Designing a minibinder against PhoU

The target is the phosphate-specific transport system accessory protein PhoU from Planctomycetota.

Target sequence: MSIHMHREIDHLKTSLLELCGTVEEQLSDAVRAVLDRDPNLADQVERQDQAIDRKEIEIEEAALKLLALYQPVALDLRFVIAFIKINNDLERIGDLAVNIARKARTLSQCEPIRLPIDVDAMWRNVKAMIRDSVDSLVQTNAELAADVCRRDEIVDRQKRDFRIAIEKLIAARPEAVQPLLQYLAVSRNLERAADHATNIAEDVIYLVQGQIPRHQASGKE

Starting binder sequence: SRRRRSRRRSRRLLRRLRKISKPMFLRHLAAADDAGDPEEVRRVFADYLEVLKFLDFLFVRRR

A model of the two together, with the target as the first chain:
Amino acid sequence: MSIHMHREIDHLKTSLLELCGTVEEQLSDAVRAVLDRDPNLADQVERQDQAIDRKEIEIEEAALKLLALYQPVALDLRFVIAFIKINNDLERIGDLAVNIARKARTLSQCEPIRLPIDVDAMWRNVKAMIRDSVDSLVQTNAELAADVCRRDEIVDRQKRDFRIAIEKLIAARPEAVQPLLQYLAVSRNLERAADHATNIAEDVIYLVQGQIPRHQASGKE
Amino acid sequence: SRRRRSRRRSRRLLRRLRKISKPMFLRHLAAADDAGDPEEVRRVFADYLEVLKFLDFLFVRRR
């Protein structure tokens, strides 16, 4: 309805994309801290999480003020409601970066161990899912959201393969159980980030299509 | 714990959004009724029902 309201919605979209970029950087740094066993980078991730928390609160307050001022209806109202919920989900993804950074600090105190597991490949898939899920909201693109939902299976398989490999390594080298459990926890936190991205995508599919996403949102849509 | 705190934030946000949505619906309903437009009245009701379904979907634990 109002040009002013849609300009404010565009500002909200820009802010969410900025928050998403910050969350991606935090996760990237947390994963880098794990791979490099870098406790200083891990500390930086933990300190910078406060910026994510503050930004999420600012965005939420701006969105709630938009609702109070413009009282939107129909799709505009549902969009702002979804936006507020998804903004909250991004902050939760940021919390997972902190969890991973804590594992990196613990790993920096352990003896190095060669891992035949590609944590960076798992992270690359998760990063793409997070970015595409938020882009799907901003663009109101249900097809992109459905693609995110399909890619969750890839991350689930990576987590299972990771767990199997770690279990075998614990059996072969029980003295390395402590660092191996940290790597397992890293994979669990990455999979949780993918789960959040999938939930975001499902929210977008419902927003755009007006129905609960079915199994593998495949077929006509 | 962090999970317990997270669920409390979600419930507070859901209650807040419901609190905002109902008065907005009632205002739009009154305007449509005052205009004597039964198609608009039906649309306002349908929109509100969709909002309530959407809120339930968004805040029902899924993963």
């Amino acid at each position: 309805m109002s040009i002013h309201m849609h300009r404010e919605i565009d500002h909200l979209k820009t802010s969410l994309l900025e928050l998403c970029g910050t969350v991606e950087e935090q996760l990237s740094d947390a994963v880098r801290a794990v791979l490099d066993r870098d406790p200083n980078l891990a500390d930086q991730v933990e300190r910078q999480d406060q910026a994510i928390d503050r930004k999420e609160i600012e965005i939420e307050e701006a969105a709630l003020k938009l609702l109070a001022l413009y009282q939107p209806v129909a799709l505009d109202l549902r969009f702002v409601i979804a936006f507020i919920k998804i903004n909250n989900d991004l902050e939760r993804i940021g919390d997972l970066a902190v969890n991973i950074a804590r594992k990196a600090r613990t790993l920096s105190q352990c003896e190095p161990i060669r891992l035949p597991i590609d944590v960076d490949a798992m992270w690359r898939n998760v990063k793409a899912m997070i970015r595409d899920s938020v882009d799907s909201l901003v663009q109101t693109n249900a097809e992109l959201a459905a693609d995110v939902c399909r890619r969750d299976e890839i991350v689930d398989r990576q987590k299972r393969d990771f767990r199997i490999a770690i279990e075998k390594l614990i059996a072969a080298r029980p003295e390395a159980v402590q660092p191996l459990l940290q790597y397992l926890a890293v994979s669990r936190n990455l999979e949780r980030a993918a789960d959040h991205a999938t939930n975001i995508a499902e929210d977008v599919i419902y927003l755009v299509q007006g129905q609960i996403p079915r199994h593998q949102a495949s077929g006509k849509e | 714990s962090r999970r317990r705190r997270s669920r409390r934030r979600s419930r507070r946000l859901l209650r807040r959004l419901r609190k905002i949505s109902k008065p907005m619906f009632l205002r739009h309903l009154a305007a449509a009724d005052d205009a004597g437009d039964p198609e608009e009245v039906r649309r306002v009701f349908a929109d509100y029902l969709e909002v309530l379904k959407f809120l339930d979907f968004l805040f029902v634990r899924r993963r």

All structures and binding outcomes described here are computed predictions, and none has been measured.

Step 1. What happens when the binder takes two replacements, valine 51 to isoleucine and leucine 58 to arginine? Prediction: The variant is a far poorer predicted binder, and the starting design remains the parent sequence. In the parent's second helix, Val51 rests on target Leu77, and Leu58 on target Ile81, Lys85 and Asp203. The variant cannot be placed reliably on PhoU. A positive charge beside target Ile81 and Lys85 is a plausible cause, though the bulkier isoleucine may contribute.

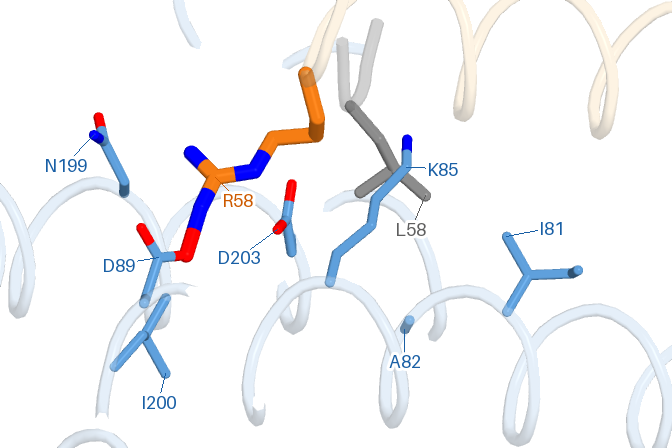
Binder leucine 58 to arginine near target Ile81, Lys85 and Asp203, with the old side chain gray, the new one orange and target residues blue. Only one of the repeated predictions is pictured each time, with dashes for its possible hydrogen bonds; only those that persist from model to model count as bonds in the text.

Step 2. How does the binder fare with phenylalanine 54 to tryptophan and leucine 58 to phenylalanine? Prediction: It is a much poorer predicted binder, so the parent sequence stays. Binder Phe54 lies among target Arg78, Ile81, Ala82, Tyr206 and Leu207, one helical turn from binder Leu58. Both replacements are hydrophobic but larger, and no dependable binding arrangement emerges. This patch may lack room for the combined bulk.

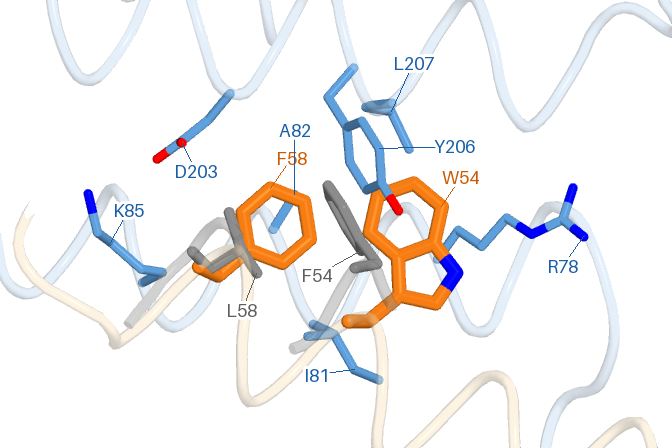
Binder phenylalanine 54 to tryptophan and leucine 58 to phenylalanine, with target Ile81, Lys85 and Tyr206.

Step 3. What follows from arginine 3 to glutamate and serine 6 to tyrosine in the binder's first helix? Prediction: This is a better predicted binder and becomes the parent sequence. Binder Arg3 sits near the like charge of target Arg192, whereas Glu3 forms salt bridges with target Arg92 and Arg192. Binder Tyr6 lies against target Arg92 and hydrogen bonds to target Asp89, while the bonds from binder Ser6 and Ser10 to that arginine disappear. Matched charges and broader packing could both help.

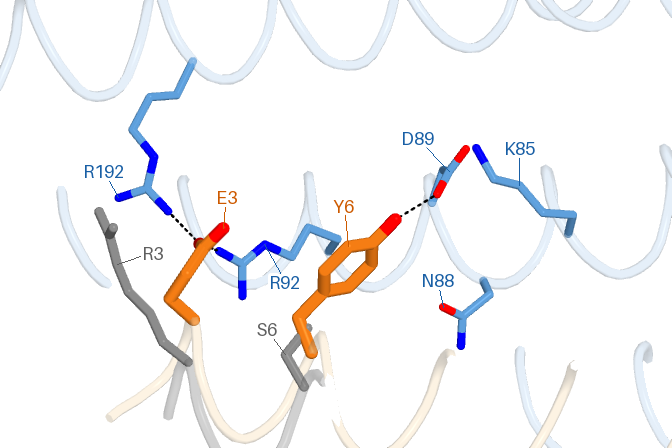
Binder arginine 3 to glutamate and serine 6 to tyrosine, with target Asp89, Arg92 and Arg192.

Step 4. What do arginine 16 to glycine and arginine 62 to asparagine do to the binder? Prediction: It is about as good a predicted binder as the parent sequence, which is retained. Binder Arg16 pairs with target Glu60 and touches Leu64, while binder Arg62 pairs with target Glu202 and Asp203. Neither new residue keeps a steady contact. However, binder Arg61 now reaches target Asn199 and Asp203, which may offset part of the loss.

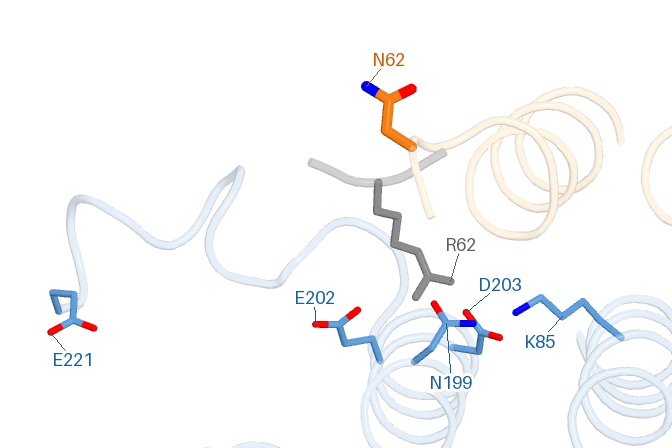
Binder arginine 62 to asparagine, with target Asn199, Glu202 and Asp203.

Step 5. How does the binder respond to methionine 24 to phenylalanine and leucine 58 to proline? Prediction: A far poorer predicted binder results, and neither replacement is kept. Binder Met24 nestles against target Gln71, Pro72 and Leu77, where a loop meets a helix. The variant has no trustworthy placement. Proline probably disturbs the second helix as well as removing leucine's packing, and a rigid ring may fit less easily than flexible methionine.

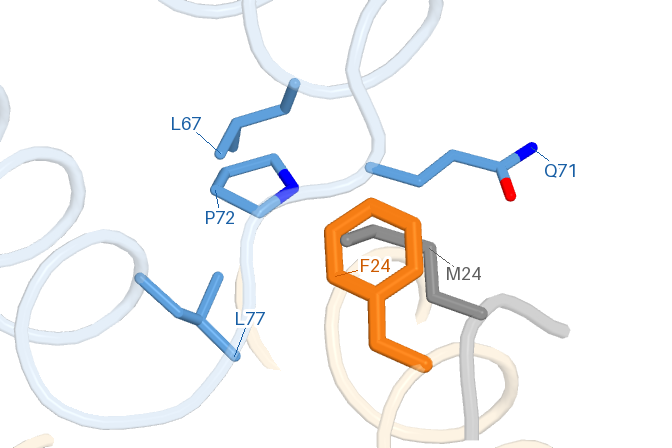
Binder methionine 24 to phenylalanine, with target Gln71, Pro72 and Leu77.

Step 6. What comes of aspartate 47 to glutamate and glutamate 50 to lysine in the binder's second helix? Prediction: The variant is neither a clearly better nor a clearly poorer predicted binder, so the parent sequence stands. Binder Glu47 keeps aspartate's contact with target Ala74 and adds a salt bridge to target Arg78. Binder position 50 only grazes that arginine with either charge. An added salt bridge need not bring an overall gain.

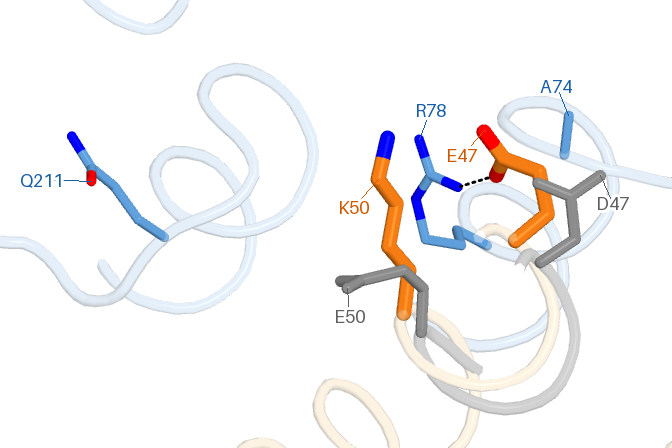
Binder aspartate 47 to glutamate and glutamate 50 to lysine, with target Ala74 and Arg78.

Step 7. What if the binder's replacements are leucine 17 to arginine and isoleucine 20 to glutamine? Prediction: They make a much poorer predicted binder and are dropped. Binder Leu17 lightly touches target Leu64, Leu67, Ile81 and Ile84, and binder Ile20 leans on target Leu67. No convincing complex is found for the variant. Charged and polar side chains probably suit this hydrophobic surface badly, since covering them costs their interactions with water.

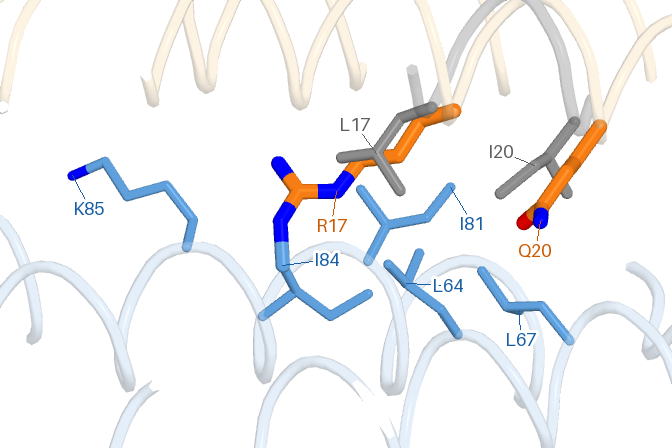
Binder leucine 17 to arginine and isoleucine 20 to glutamine, with target Leu64, Leu67, Ile81 and Ile84.

Step 8. Where do arginine 16 to threonine and leucine 17 to asparagine leave the binder? Prediction: It is a far poorer predicted binder, and the parent sequence is unchanged. Its position on PhoU is too uncertain to assign contacts. Losing binder Arg16 is tolerated in step 4, so suspicion falls on polar Asn17 facing the target's leucines and isoleucines, although threonine's own effect is not isolated.

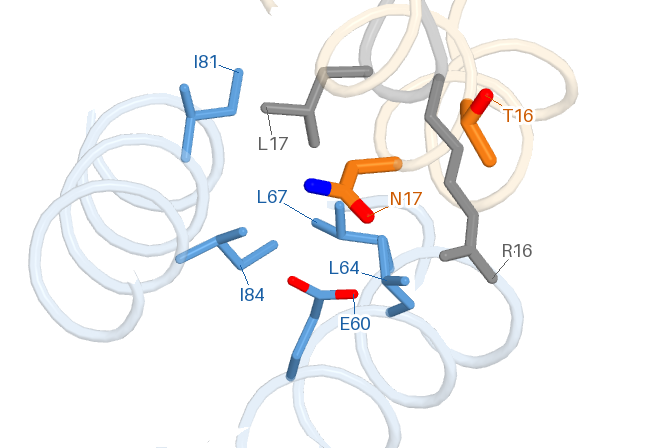
Binder arginine 16 to threonine and leucine 17 to asparagine, overlaid on the parent's pose, with target Glu60, Leu64 and Ile81.

Step 9. What is the effect of arginine 2 to glutamine and arginine 62 to aspartate, near the binder's two ends? Prediction: The result is a comparable predicted binder, and the parent sequence stays. Binder Gln2 keeps a hydrogen bond to target Asn99, losing both a salt bridge to target Asp95 and a like-charge encounter with target Arg102. Binder Asp62 has no lasting contact. As in step 4, the salt bridges of binder Arg62 appear dispensable.

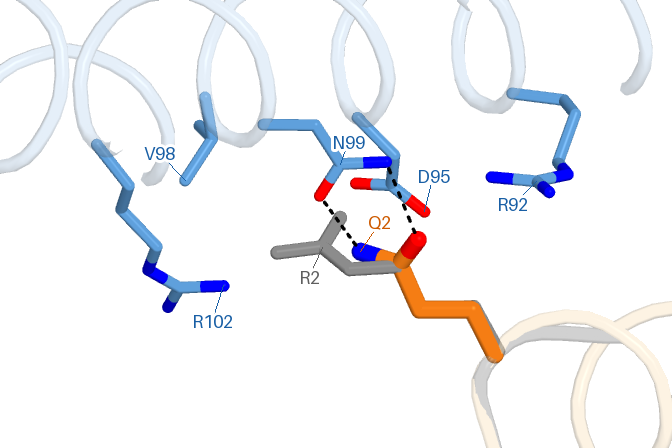
Binder arginine 2 to glutamine, with target Asp95, Asn99 and Arg102.

Step 10. How do tyrosine 6 to arginine and leucine 17 to glycine affect the binder? Prediction: Together they give a much poorer predicted binder and are not carried forward. No reliable bound structure is obtained. Binder Arg6 would put a positive charge where tyrosine lies against target Arg92. Binder Gly17 removes a side chain from the hydrophobic surface and may loosen the helix. Either could account for the decline.

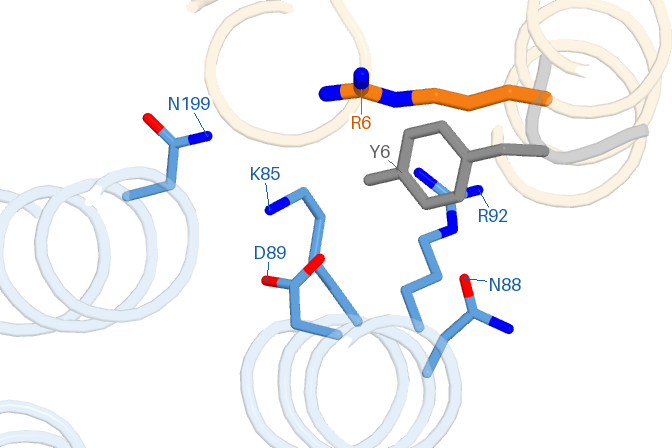
Binder tyrosine 6 to arginine, with target Asp89 and Arg92.

Step 11. What happens to the binder with leucine 13 to arginine and phenylalanine 54 to leucine? Prediction: A better predicted binder emerges and becomes the parent sequence. Binder Arg13 trades leucine's contact with target Ile84 for salt bridges to target Glu56 and Glu60. The smaller binder Leu54 sits against target Arg78, Ile81 and Tyr206, while binder Glu50 and Leu58 gain packing on target Arg78 and Ala82, respectively. The gain may reflect charge pairing, a closer fit of the second helix, or both.

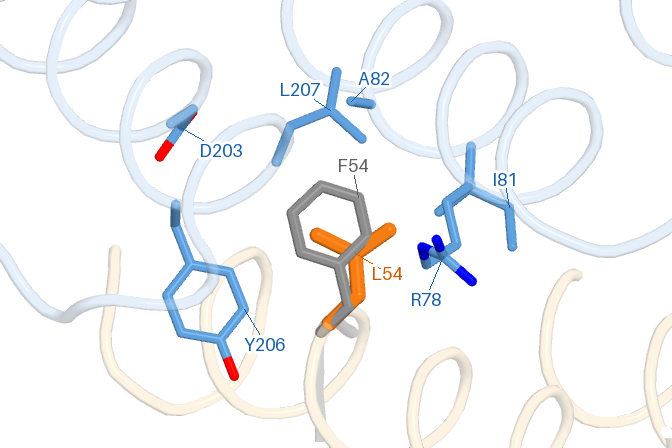
Binder phenylalanine 54 to leucine, with target Arg78, Ile81 and Tyr206.

Step 12. How does a binder with methionine 24 to threonine and arginine 63 to tyrosine compare? Prediction: It is a far poorer predicted binder than the parent sequence, which is kept. Binder Thr24 still touches target Gln71 but loses methionine's contacts with target Pro72 and Leu77. Binder position 63 has no steady partner before or after, so the shorter reach at position 24 is the likelier explanation.

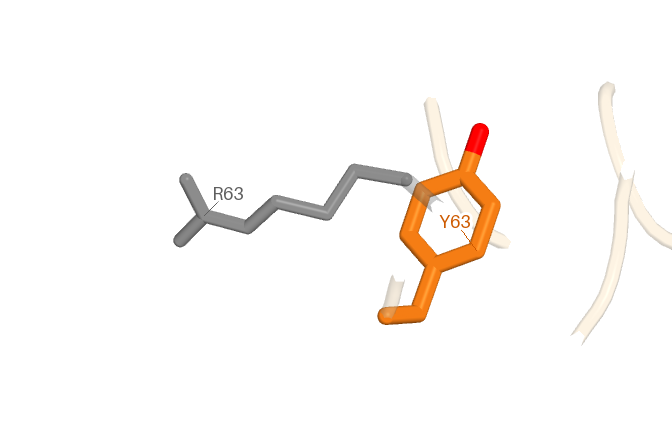
Binder arginine 63 to tyrosine, with the parent overlaid on the variant's pose and no target residue near enough to draw.

Step 13. What results from methionine 24 to valine and aspartate 47 to isoleucine in the binder? Prediction: This pair yields a much poorer predicted binder and is set aside. The parent's residues meet the same target loop, binder Met24 at target Gln71 and Pro72, and binder Asp47 at target Ala74. The variant's placement is uncertain. Valine is short and branched like threonine, suggesting that hydrophobicity alone is insufficient here, though binder Ile47 may also matter.

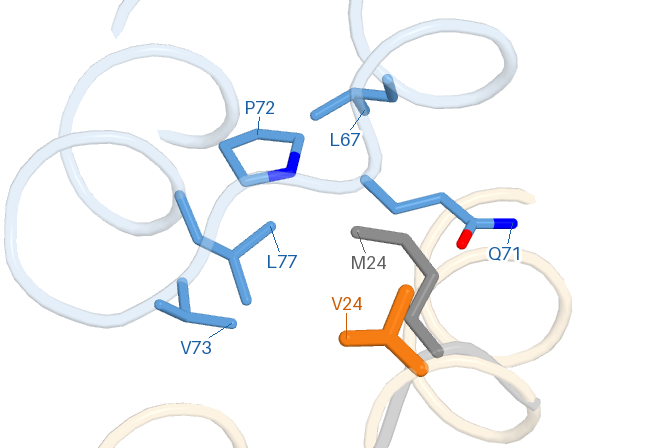
Binder methionine 24 to valine, with target Gln71, Pro72 and Leu77.

Step 14. What if the binder takes histidine 28 to proline and phenylalanine 57 to leucine? Prediction: The variant is a far poorer predicted binder, leaving the parent sequence in place. Binder His28 touches target Val73, and binder Phe57 spreads across target Glu202, Asp203, Tyr206, Ile212 and Pro213. Proline may distort the first helix and leucine may cover less surface, but without a dependable complex these remain guesses.

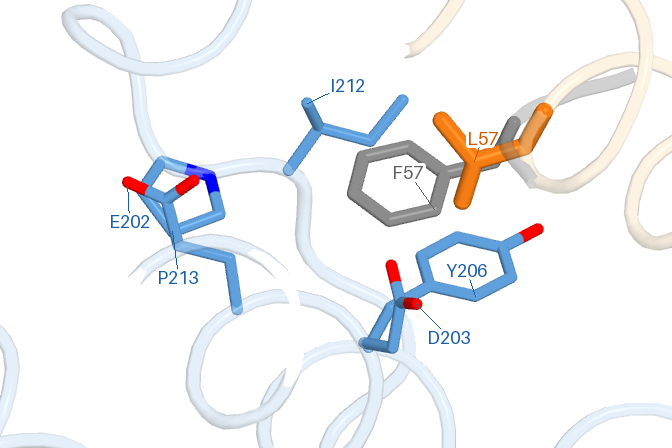
Binder phenylalanine 57 to leucine, with target Glu202, Tyr206 and Pro213.

Step 15. How does the binder do with leucine 54 to tyrosine and arginine 63 to glutamine? Prediction: As a predicted binder it is roughly level with the parent sequence, which is retained. Binder Tyr54 contacts target Arg78, Ala82, Tyr206 and Leu207 and hydrogen bonds to the backbone of target Asp203. Binder Gln63 only brushes target Asn199. The packing gained by binder Glu50 and Leu58 in step 11 disappears, so gains and losses may cancel.

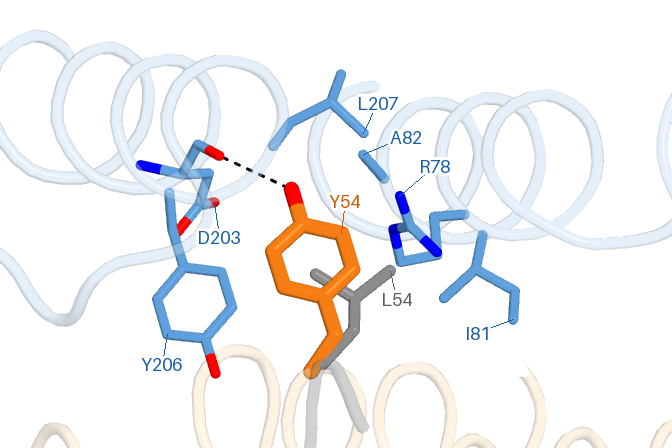
Binder leucine 54 to tyrosine, with target Arg78, Asp203 and Tyr206.

Step 16. What do arginine 2 to glutamine and arginine 13 to methionine mean for the binder? Prediction: It is a better predicted binder, and both replacements are kept. Binder Met13 gives up arginine's salt bridges and lies against target Glu60, Leu64 and Ile84, while binder Arg9 takes over the pairing with target Glu56 and Glu60. Binder Gln2 only skims target Asp95, without arginine's bond to target Asn99 or its like charge near target Arg102. The neutral step 9 also includes glutamine, which hints that methionine matters more, without proving it.

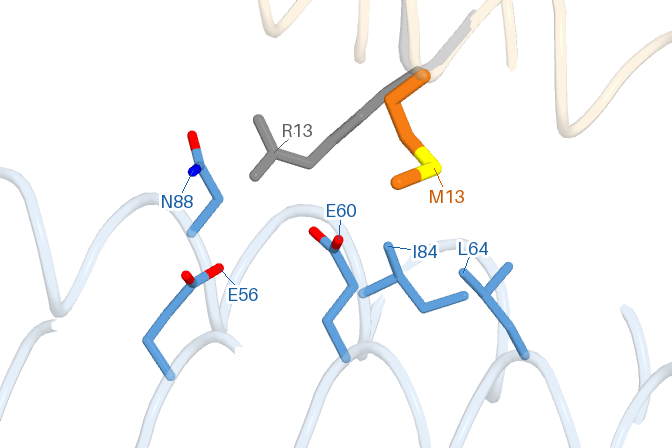
Binder arginine 13 to methionine, with target Glu56, Glu60, Leu64 and Ile84.

The design from step 16 is the best overall and a far better predicted binder than the start, with a confidently modelled interface. It carries Gln2, Glu3, Tyr6, Met13 and Leu54.

Final binder sequence: SQERRYRRRSRRMLRRLRKISKPMFLRHLAAADDAGDPEEVRRVFADYLEVLKLLDFLFVRRR

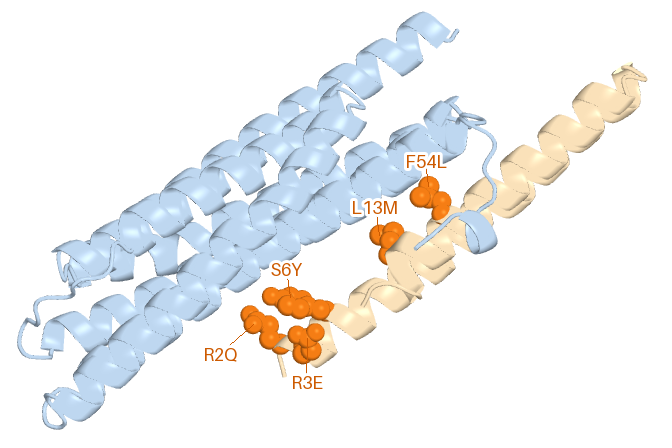
The final complex, with the target pale blue, the binder pale orange and side chains that differ from the start as orange spheres.

Against PhoU, the predictions favor a hydrophobic face spanning both binder helices. Binder Met13, Leu17 and Ile20 cover target Leu64, Leu67, Ile81 and Ile84, and the long, flexible binder Met24 reaches target Gln71, Pro72 and Leu77. On the second helix, binder Val51, Leu54, Leu55, Phe57 and Leu58 cover the surface around target Leu77, Ile81 and Tyr206. Binder position 54 accepts leucine, phenylalanine or tyrosine, while position 58 fares best as leucine among the residues tried.

Around this face, the predictions favor matching the target's local chemistry: glutamate at binder position 3, near the target's arginines, tyrosine at 6 against target Arg92, and a positive side chain, such as binder Arg9, for target Glu56 and Glu60. The binder's arginines at 2, 16 and 62 appear replaceable.

The predictions disfavor binders with polar residues or glycine at 17, short branched residues or phenylalanine at 24, arginine or phenylalanine at 58, or proline within either helix. Every replacement is tested as half of a pair, so these preferences are inferences, firmest where the pattern repeats at binder positions 17, 24 and 58.